Client: The target is the DUF4258 domain-containing protein from Turneriella parva.

Target sequence: MDEKRFEFSGHAIRRMFEREISVNDVKQAVKANEVIAAYPDDKPLPSRLLFHRGKTGVTHVIAAFDAEHNSEIIISVYRPDPLLWDETLRQRK

Starting minibinder: DERRKYILKKLLKILKKSGKVDSKKAKKFAEKEVDELAENDTIVDDDEVDFVKTYSGDDFVEYLKFQ

Structure prediction before any mutation:
């Protein structure tokens, strides 16, 4: 079974620590792949915003998929602010 | 085992850069996450690459990256 690789930025790691988001939370978000926004013009690779509702809350993940290396690059991770997002936490107000 | 030690050291270095991080809390987080990361994952240190800045799109994407 081919295992997908993950590359975590230091920024993402610090946010995960600060927001109590685990590596498993991030991997589950990528596995579920519920895309709520796409950023096709991002460089060096297009990125996307993922939604995941887990036991500890909702996590948003910004990731870029590198098909050449079969890896997900984790750019940022956060808990969506309900002042900025609607009740579903999937759409920006 | 050597990979685990490498990943753990890198996690602690990254978390230390926050400056006001409780070292006990940082070590607890790093020990909790290290095994999952050590299997097949990598960590890109901000000092080594300006990685986060190169993934800039519109203003909203930039805002989300720094939440």
């Amino acid at each position: 079974m081919d295992e997908k690789r993950f590359e975590f930025s230091g920024h993402a790691i610090r946010r995960m620590f600060e927001r109590e988001i685990s590596v498993n939370d991030v991997k589950q978000a990528v596995k579920a792949n519920e895309v709520i926004a796409a950023y096709p013009d991002d460089k060096p690779l297009p990125s996307r915003l993922l939604f995941h509702r887990g036991k500890t809350g909702v996590t948003h993940v910004i990731a870029a998929f590198d098909a050449e290396h079969n890896s997900e690059i984790i750019i940022s991770v956060y808990r969506p602010d309900p002042l900025l997002w609607d009740e579903t936490l999937r759409q920006r107000k | 085992d050597e990979r685990r030690k490498y990943i753990l050291k890198k996690l602690l270095k990254i978390l230390k850069k926050s400056g006001k991080v409780d070292s006990k809390k940082a070590k607890k987080f790093a020990e909790k996450e290290v095994d999952e990361l050590a299997e097949n994952d990598t960590i890109v240190d901000d000092d080594e690459v300006d990685f986060v800045k190169t993934y800039s799109g519109d203003d909203f994407v930039e805002y989300l990256k720094f939440q």

All structures and binding outcomes here are computed predictions, not measurements.

The first mutant carries L11Q and L64Q. Binder L11 rests against target I13, and L64 against target Y78. How does its binding compare with the start?

Consultant: It is predicted to bind about as well, so neither mutation is kept. Q11 has no lasting contact and Q64 only grazes target R92, suggesting that neither leucine is essential.

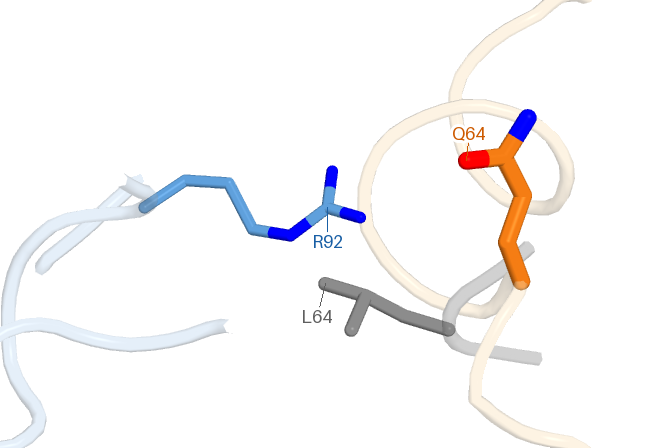
L64Q near target R92, with the old side chain gray, the new one orange and the target blue. In every panel, a dashed line is a polar contact in that particular model; only those that persist from model to model count as bonds in the text.

Client: Is binding diminished with L37G, N40Y, V52Y and V61Y? L37 contacts target F8 and V23; the others contribute little contact.

Consultant: Yes, predicted binding is greatly diminished, and no reliable pose emerges. Glycine may remove hydrophobic packing and loosen the loop, but the bulky tyrosines could also be responsible.

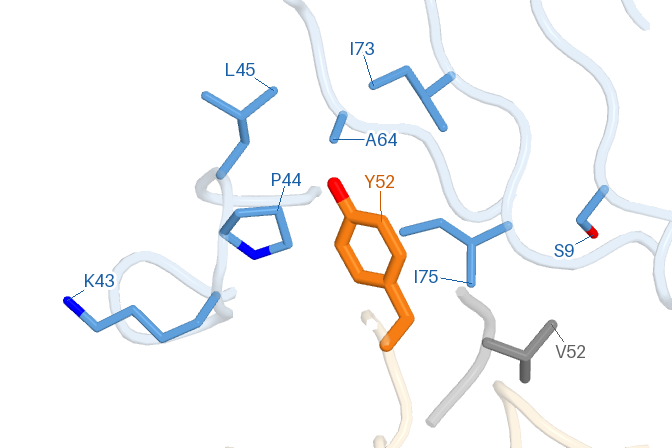
V52Y overlaid on the earlier pose, near target S9, P44 and I73.

Client: Do L15W, F29H, D41E and L64K strengthen the hold? L15 and F29 meet target F17, D41 engages target F6 and K27, and L64 touches target Y78.

Consultant: No, modelled binding gets far weaker, with no dependable pose. Disturbed packing around target F17 is plausible, though no mutation is isolated.

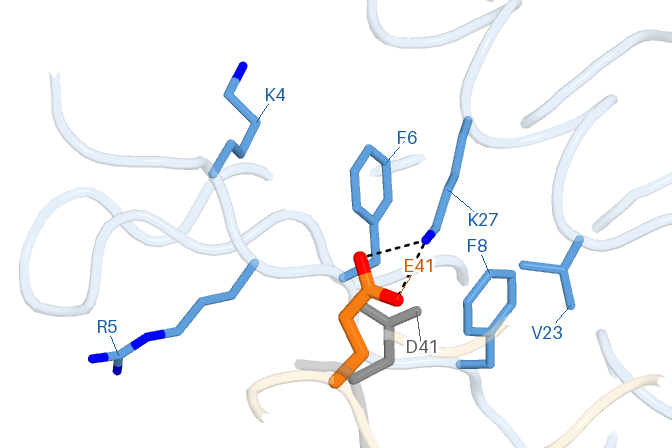
D41E with target R5, F6, F8 and K27.

Client: Are F29V and D41E an improvement? F29 lies against target M16 and F17; D41 hydrogen-bonds to the target's F6 backbone and salt-bridges its K27.

Consultant: No, a predicted regression. The binder shifts, V29 retains only target F17, and E41 merely brushes target R5. Side-chain size may matter at both sites, even with charge preserved.

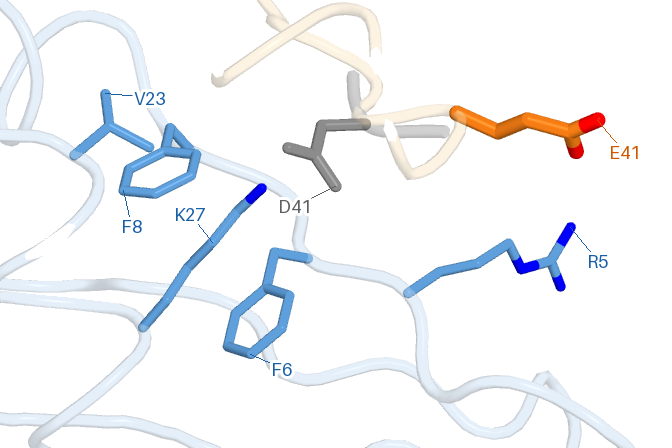
D41E beside target R5, F6 and K27.

Client: Describe binding with L11F and D41W, replacing the partners of target I13 and of target F6 and K27.

Consultant: It is predicted to be weaker than at the start. F11 still meets target I13, while W41 lies against target F8 without aspartate's hydrogen bond or salt bridge, the likelier cost.

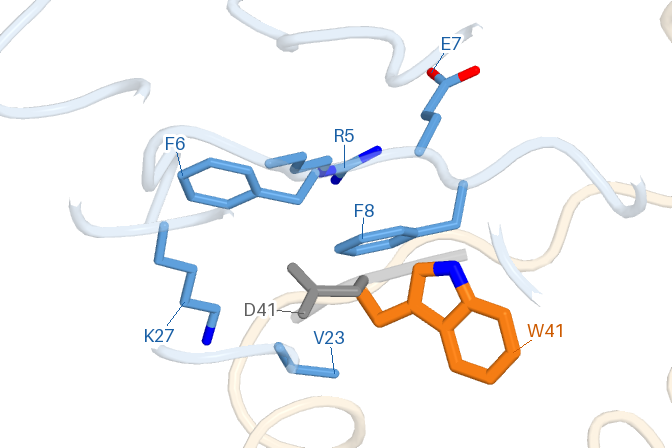
D41W among target F6, F8 and K27.

Client: Do L15F, L37G, Y63E and Q67S diminish binding? L15 touches target R14 and F17, L37 target F8 and V23, and Q67 target R19 and Y78; Y63 has no regular partner.

Consultant: Yes, severely in the prediction, leaving the pose uncertain. The recurrence of L37G casts suspicion on it without proving it responsible.

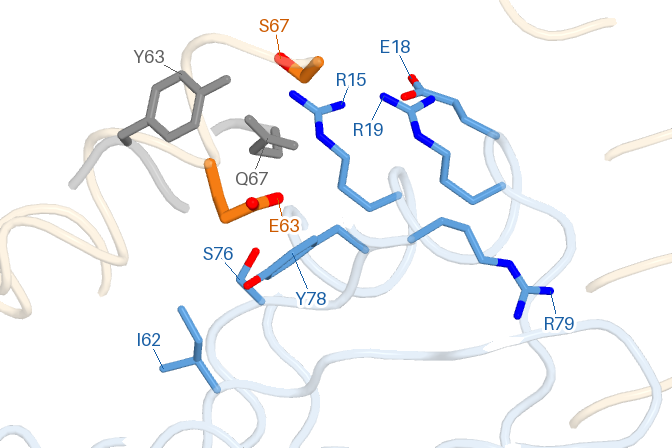
Q67S and Y63E overlaid on the earlier pose, near target R15, R19 and Y78.

Client: Do F29M, E36D, F51L and S56T tighten the grip? F29 meets target M16 and F17, E36 target V23 and K27, and F51 target I73; S56 is unengaged.

Consultant: No, expected binding gets much weaker. Losing aromatic rings or shortening the acid that reaches target K27 might hurt, but there is no trustworthy pose to check.

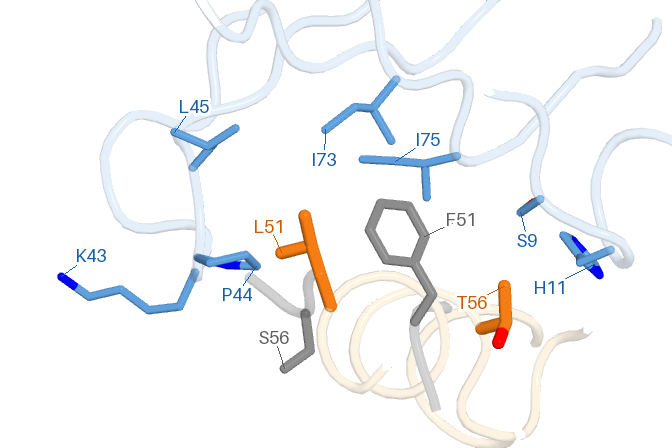
F51L and S56T overlaid on the earlier pose, near target K43, P44 and I73.

Client: Is K25L with E33K, F51V and Y55F an improvement? K25 touches target F17, E33 target S22 and V23, F51 target I73, and Y55 the target's loop around P44.

Consultant: No, a large predicted regression, so the starting design stands. Reversing the charge at binder position 33 may contribute, but the pose is too uncertain to assign blame.

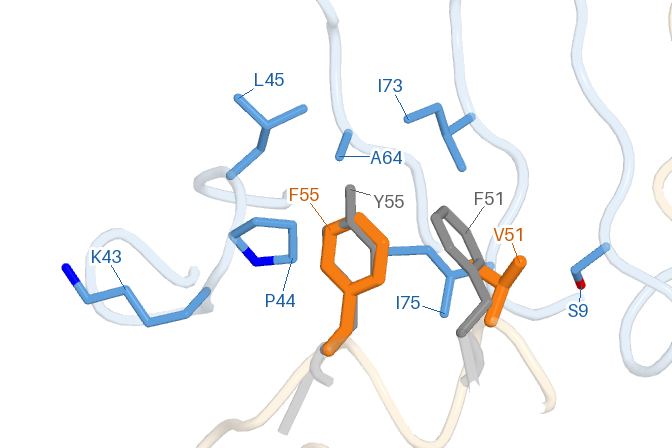
Y55F and F51V with target K43, P44, I73 and I75.

Client: How does the mutant with E33Q and T54S compare? E33 hydrogen-bonds to the target's V23 backbone, and T54 leans on target P44.

Consultant: It is predicted to bind more tightly and becomes the best design so far. Q33 keeps that bond, while S54 skims target K43. Binder E36 trades its salt bridge to target K27 for hydrogen bonds with target S22 and the V23 and N24 backbone. Removing a neighbouring negative charge may help E36 settle at that helix tip, although T54S could contribute.

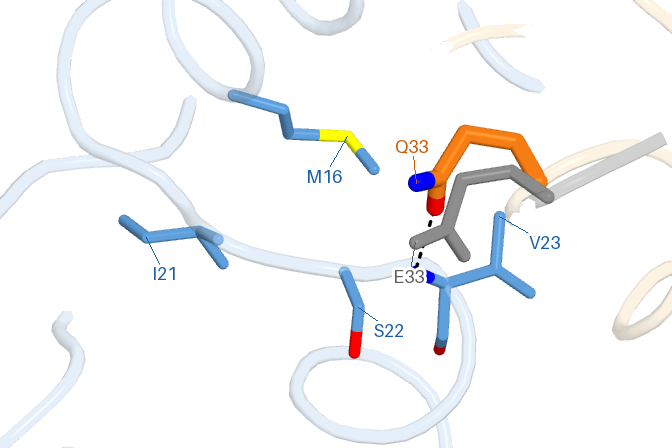
E33Q facing target S22 and V23.

Client: On that design, do V44T, F51L, Y55H and S56Y diminish binding? V44 pairs with the target's backbone at F8 and G10; the others lie around target K43 and P44.

Consultant: No, predicted binding is about the same, and they are not kept. T44 preserves the pairing and hydrogen-bonds to target E7. L51 meets target P44 and I75, H55 target D42, and Y56 target Y39, so this binder loop seems adaptable.

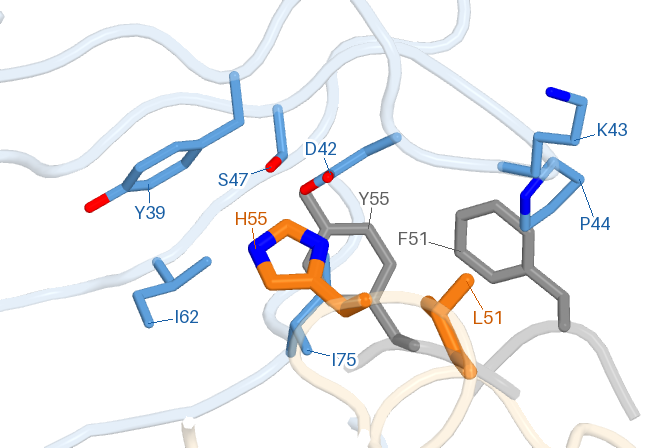
Y55H and F51L near target Y39, D42, P44 and I75.

Client: Do D41S and V52I strengthen binding? D41 bonds to target F6 and K27, and V52 now touches target S9.

Consultant: No, computed binding gets weaker. S41 sits against target F6 and F8 without aspartate's bonds, I52 has no stable contact, and binder E36 swaps its hydrogen bonds back for the salt bridge. Those polar losses may explain it.

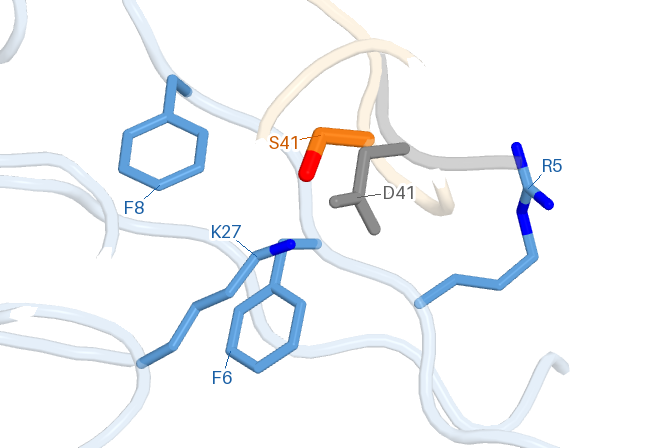
D41S beside target F6, F8 and K27.

Client: Do G19K, V21Y, V49Y and K53F represent an improvement? Of these loop residues, only V21 has a consistent partner, target F17.

Consultant: Yes, a predicted improvement, and all are carried forward. Y49 hydrogen-bonds to target E7 and lies against target S9 and I73, while binder S18 gains target F17 and E18. K19 and Y21 make glancing contact, and F53 nothing steady. Tyrosine's reach and hydroxyl plausibly suit this partly polar sheet, but its effect is not isolated.

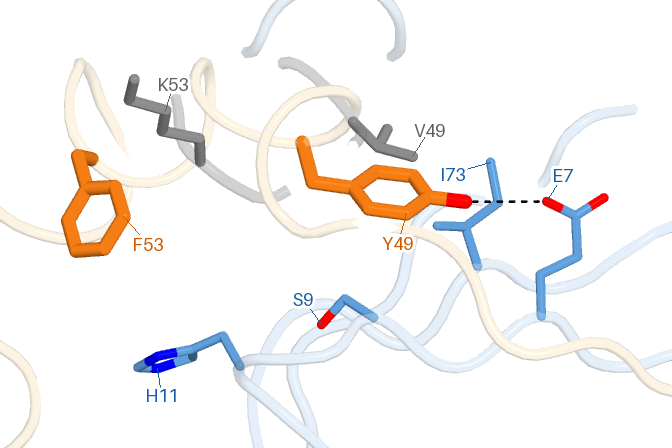
V49Y and K53F with target E7, S9, H11 and I73.

Client: Compare L11F plus F53L with the best design so far. L11 touches target I13; F53 has no settled partner.

Consultant: This mutant is expected to bind much the same and is set aside. F11 keeps target I13 and L53 stays unengaged, so these hydrophobic swaps appear tolerated.

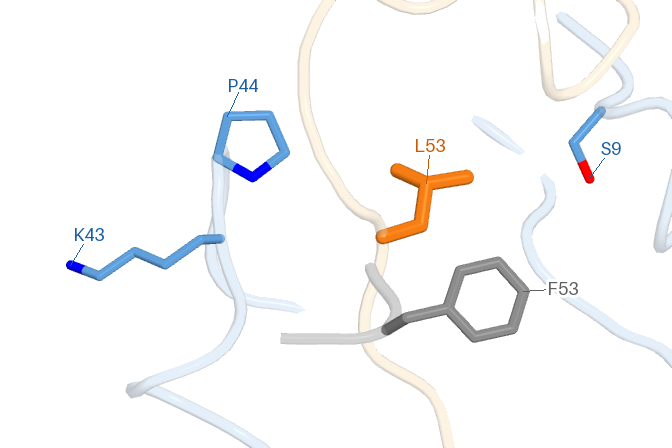
F53L near target S9, K43 and P44.

Client: Is binding diminished by I14D and D41E? I14 nestles against target G10, I13 and R14; D41 holds target F6 and K27.

Consultant: Yes, predicted binding is diminished. E41 keeps aspartate's contacts this time, while D14 gains a salt bridge to target R14 but loses target I13. That suggests charge pairing cannot replace hydrophobic packing here, though D41E may share the blame.

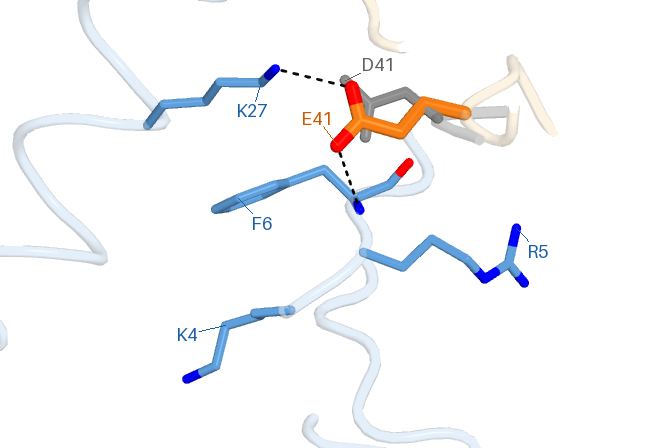
D41E alongside target K4, R5, F6 and K27.

Client: Do A26V and Y49R strengthen the hold? A26, in the second helix, touches target F17; Y49 engages target E7, S9 and I73.

Consultant: No, modelled binding weakens. R49 salt-bridges target E7 but lacks tyrosine's packing. V26 still meets target F17, while binder S18 loses target F17 and E18. Either the lost ring or crowding by valine could matter.

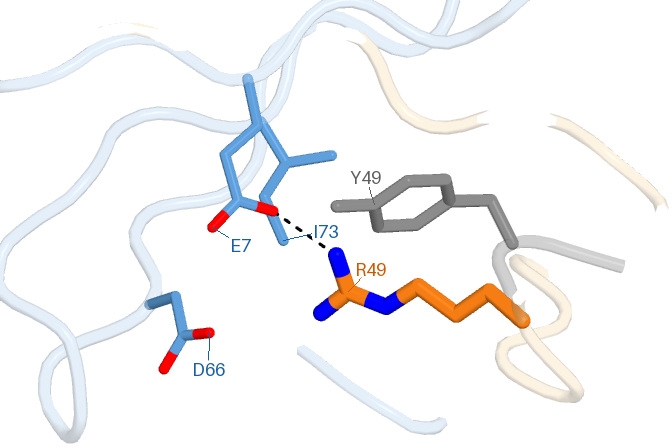
Y49R with target E7, D66 and I73.

Client: Are V52I and Q67N an improvement? V52 now has no persistent contact, and the terminal Q67 just brushes target R15.

Consultant: Yes, a computed improvement, and both are kept. I52 grazes target K43, N67 is unengaged, and the binder's I14 backbone gains a hydrogen bond to target R14. These contacts do not readily explain the gain.

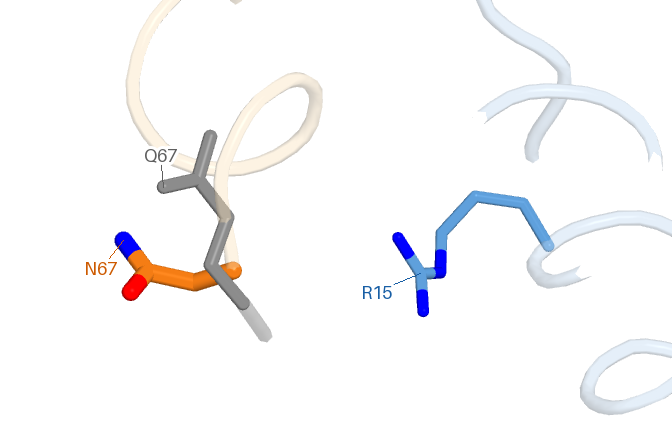
Q67N near target R15.

Client: Describe binding with L11M, A38M, F51V and K65F. L11 meets target I13 and F51 target P44; A38 and K65 skim target K27 and R15, respectively.

Consultant: It is predicted to be far weaker than for the best design so far. The binder shifts, and of the mutated residues only M11 stays in contact. Binder D45 also loses its salt bridge to target R14. Valine may be too small at position 51, though the other mutations could contribute.

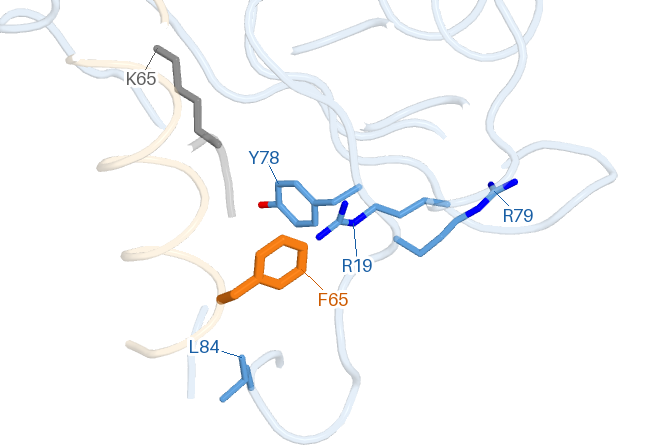
K65F with target R19, Y78, R79 and L84.

Client: Do I14L, V44P, K65E and F66P diminish binding? I14 contacts target G10, I13 and R14, and V44 pairs with target F8 and G10. K65 and F66 touch only lightly.

Consultant: Yes, predicted binding falls sharply, with no credible pose. Proline lacks a backbone amide hydrogen, so it could break the strand pairing or disrupt the binder's third helix.

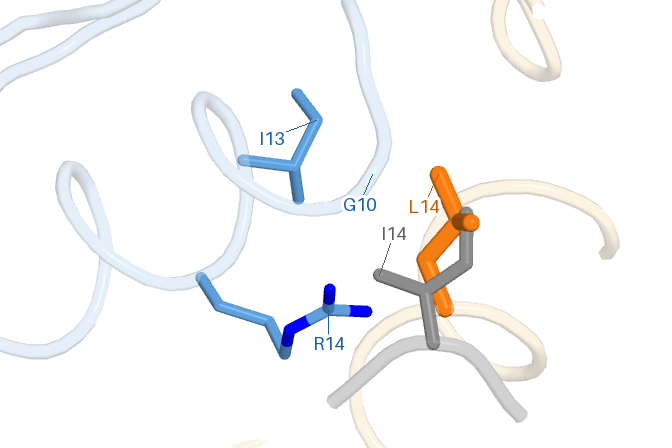
I14L among target G10, I13 and R14.

Client: Do S23K, T42K, F51N and F53D strengthen binding? S23 is unengaged, T42 pairs with target F6 and F8, F51 touches target P44, and F53 now covers target P44, I73 and I75.

Consultant: No, binding is expected to weaken. K42 preserves the backbone pairing and K23 stays free, but N51 and D53 lose contact, probably because polar side chains suit that hydrophobic patch poorly.

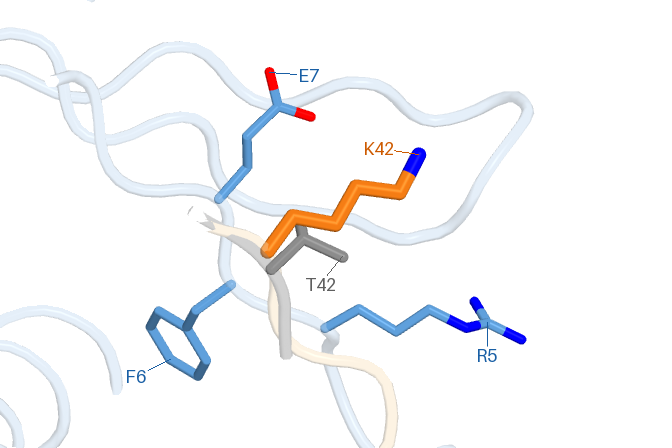
T42K beside target R5, F6 and E7.

Client: Which design is best overall, and what does this target want?

Consultant: The best carries G19K, V21Y, E33Q, V49Y, V52I, K53F, T54S and Q67N, and is predicted to bind far better than the start, with a confidently modelled interface.

Final sequence: DERRKYILKKLLKILKKSKKYDSKKAKKFAEKQVDELAENDTIVDDDEYDFIFSYSGDDFVEYLKFN

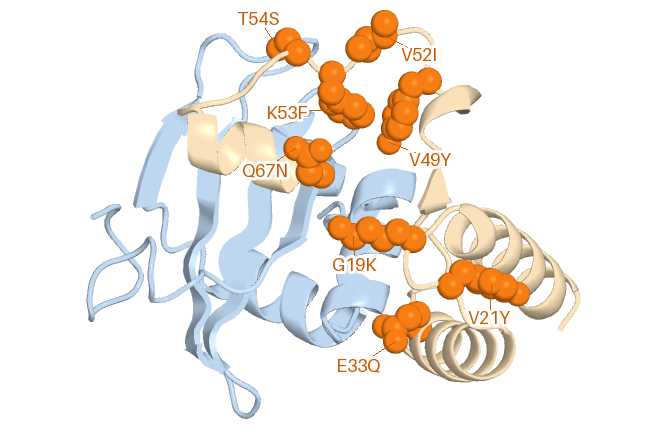
The final complex, with the target pale blue, the binder pale orange and changed side chains as orange spheres.

Consultant: The predictions favor a binder strand whose positions 42 and 44 pair with the target's backbone at F6, F8 and G10. That pairing survives lysine at 42 or threonine at 44.

Beside it, they favor hydrophobic side chains: binder I14, L15 and F29 over target I13, M16 and F17; L37 against target F8 and V23; and F51 and F53 on the target's P44, I73 and I75 patch. Binder position 11 is more forgiving.

The favored polar groups are binder Q33 and E36 at the target's V23 helix tip, D41 between target F6 and K27, D45 and D46 against target R14, and Y49 at target E7. Every mutant replacing D41 has weaker predicted binding.

The predictions argue against proline in the strand, glycine at 37, small or polar residues at 51, and trading packing at 14 or 49 for a salt bridge. Because the mutations come in groups, each preference remains an inference.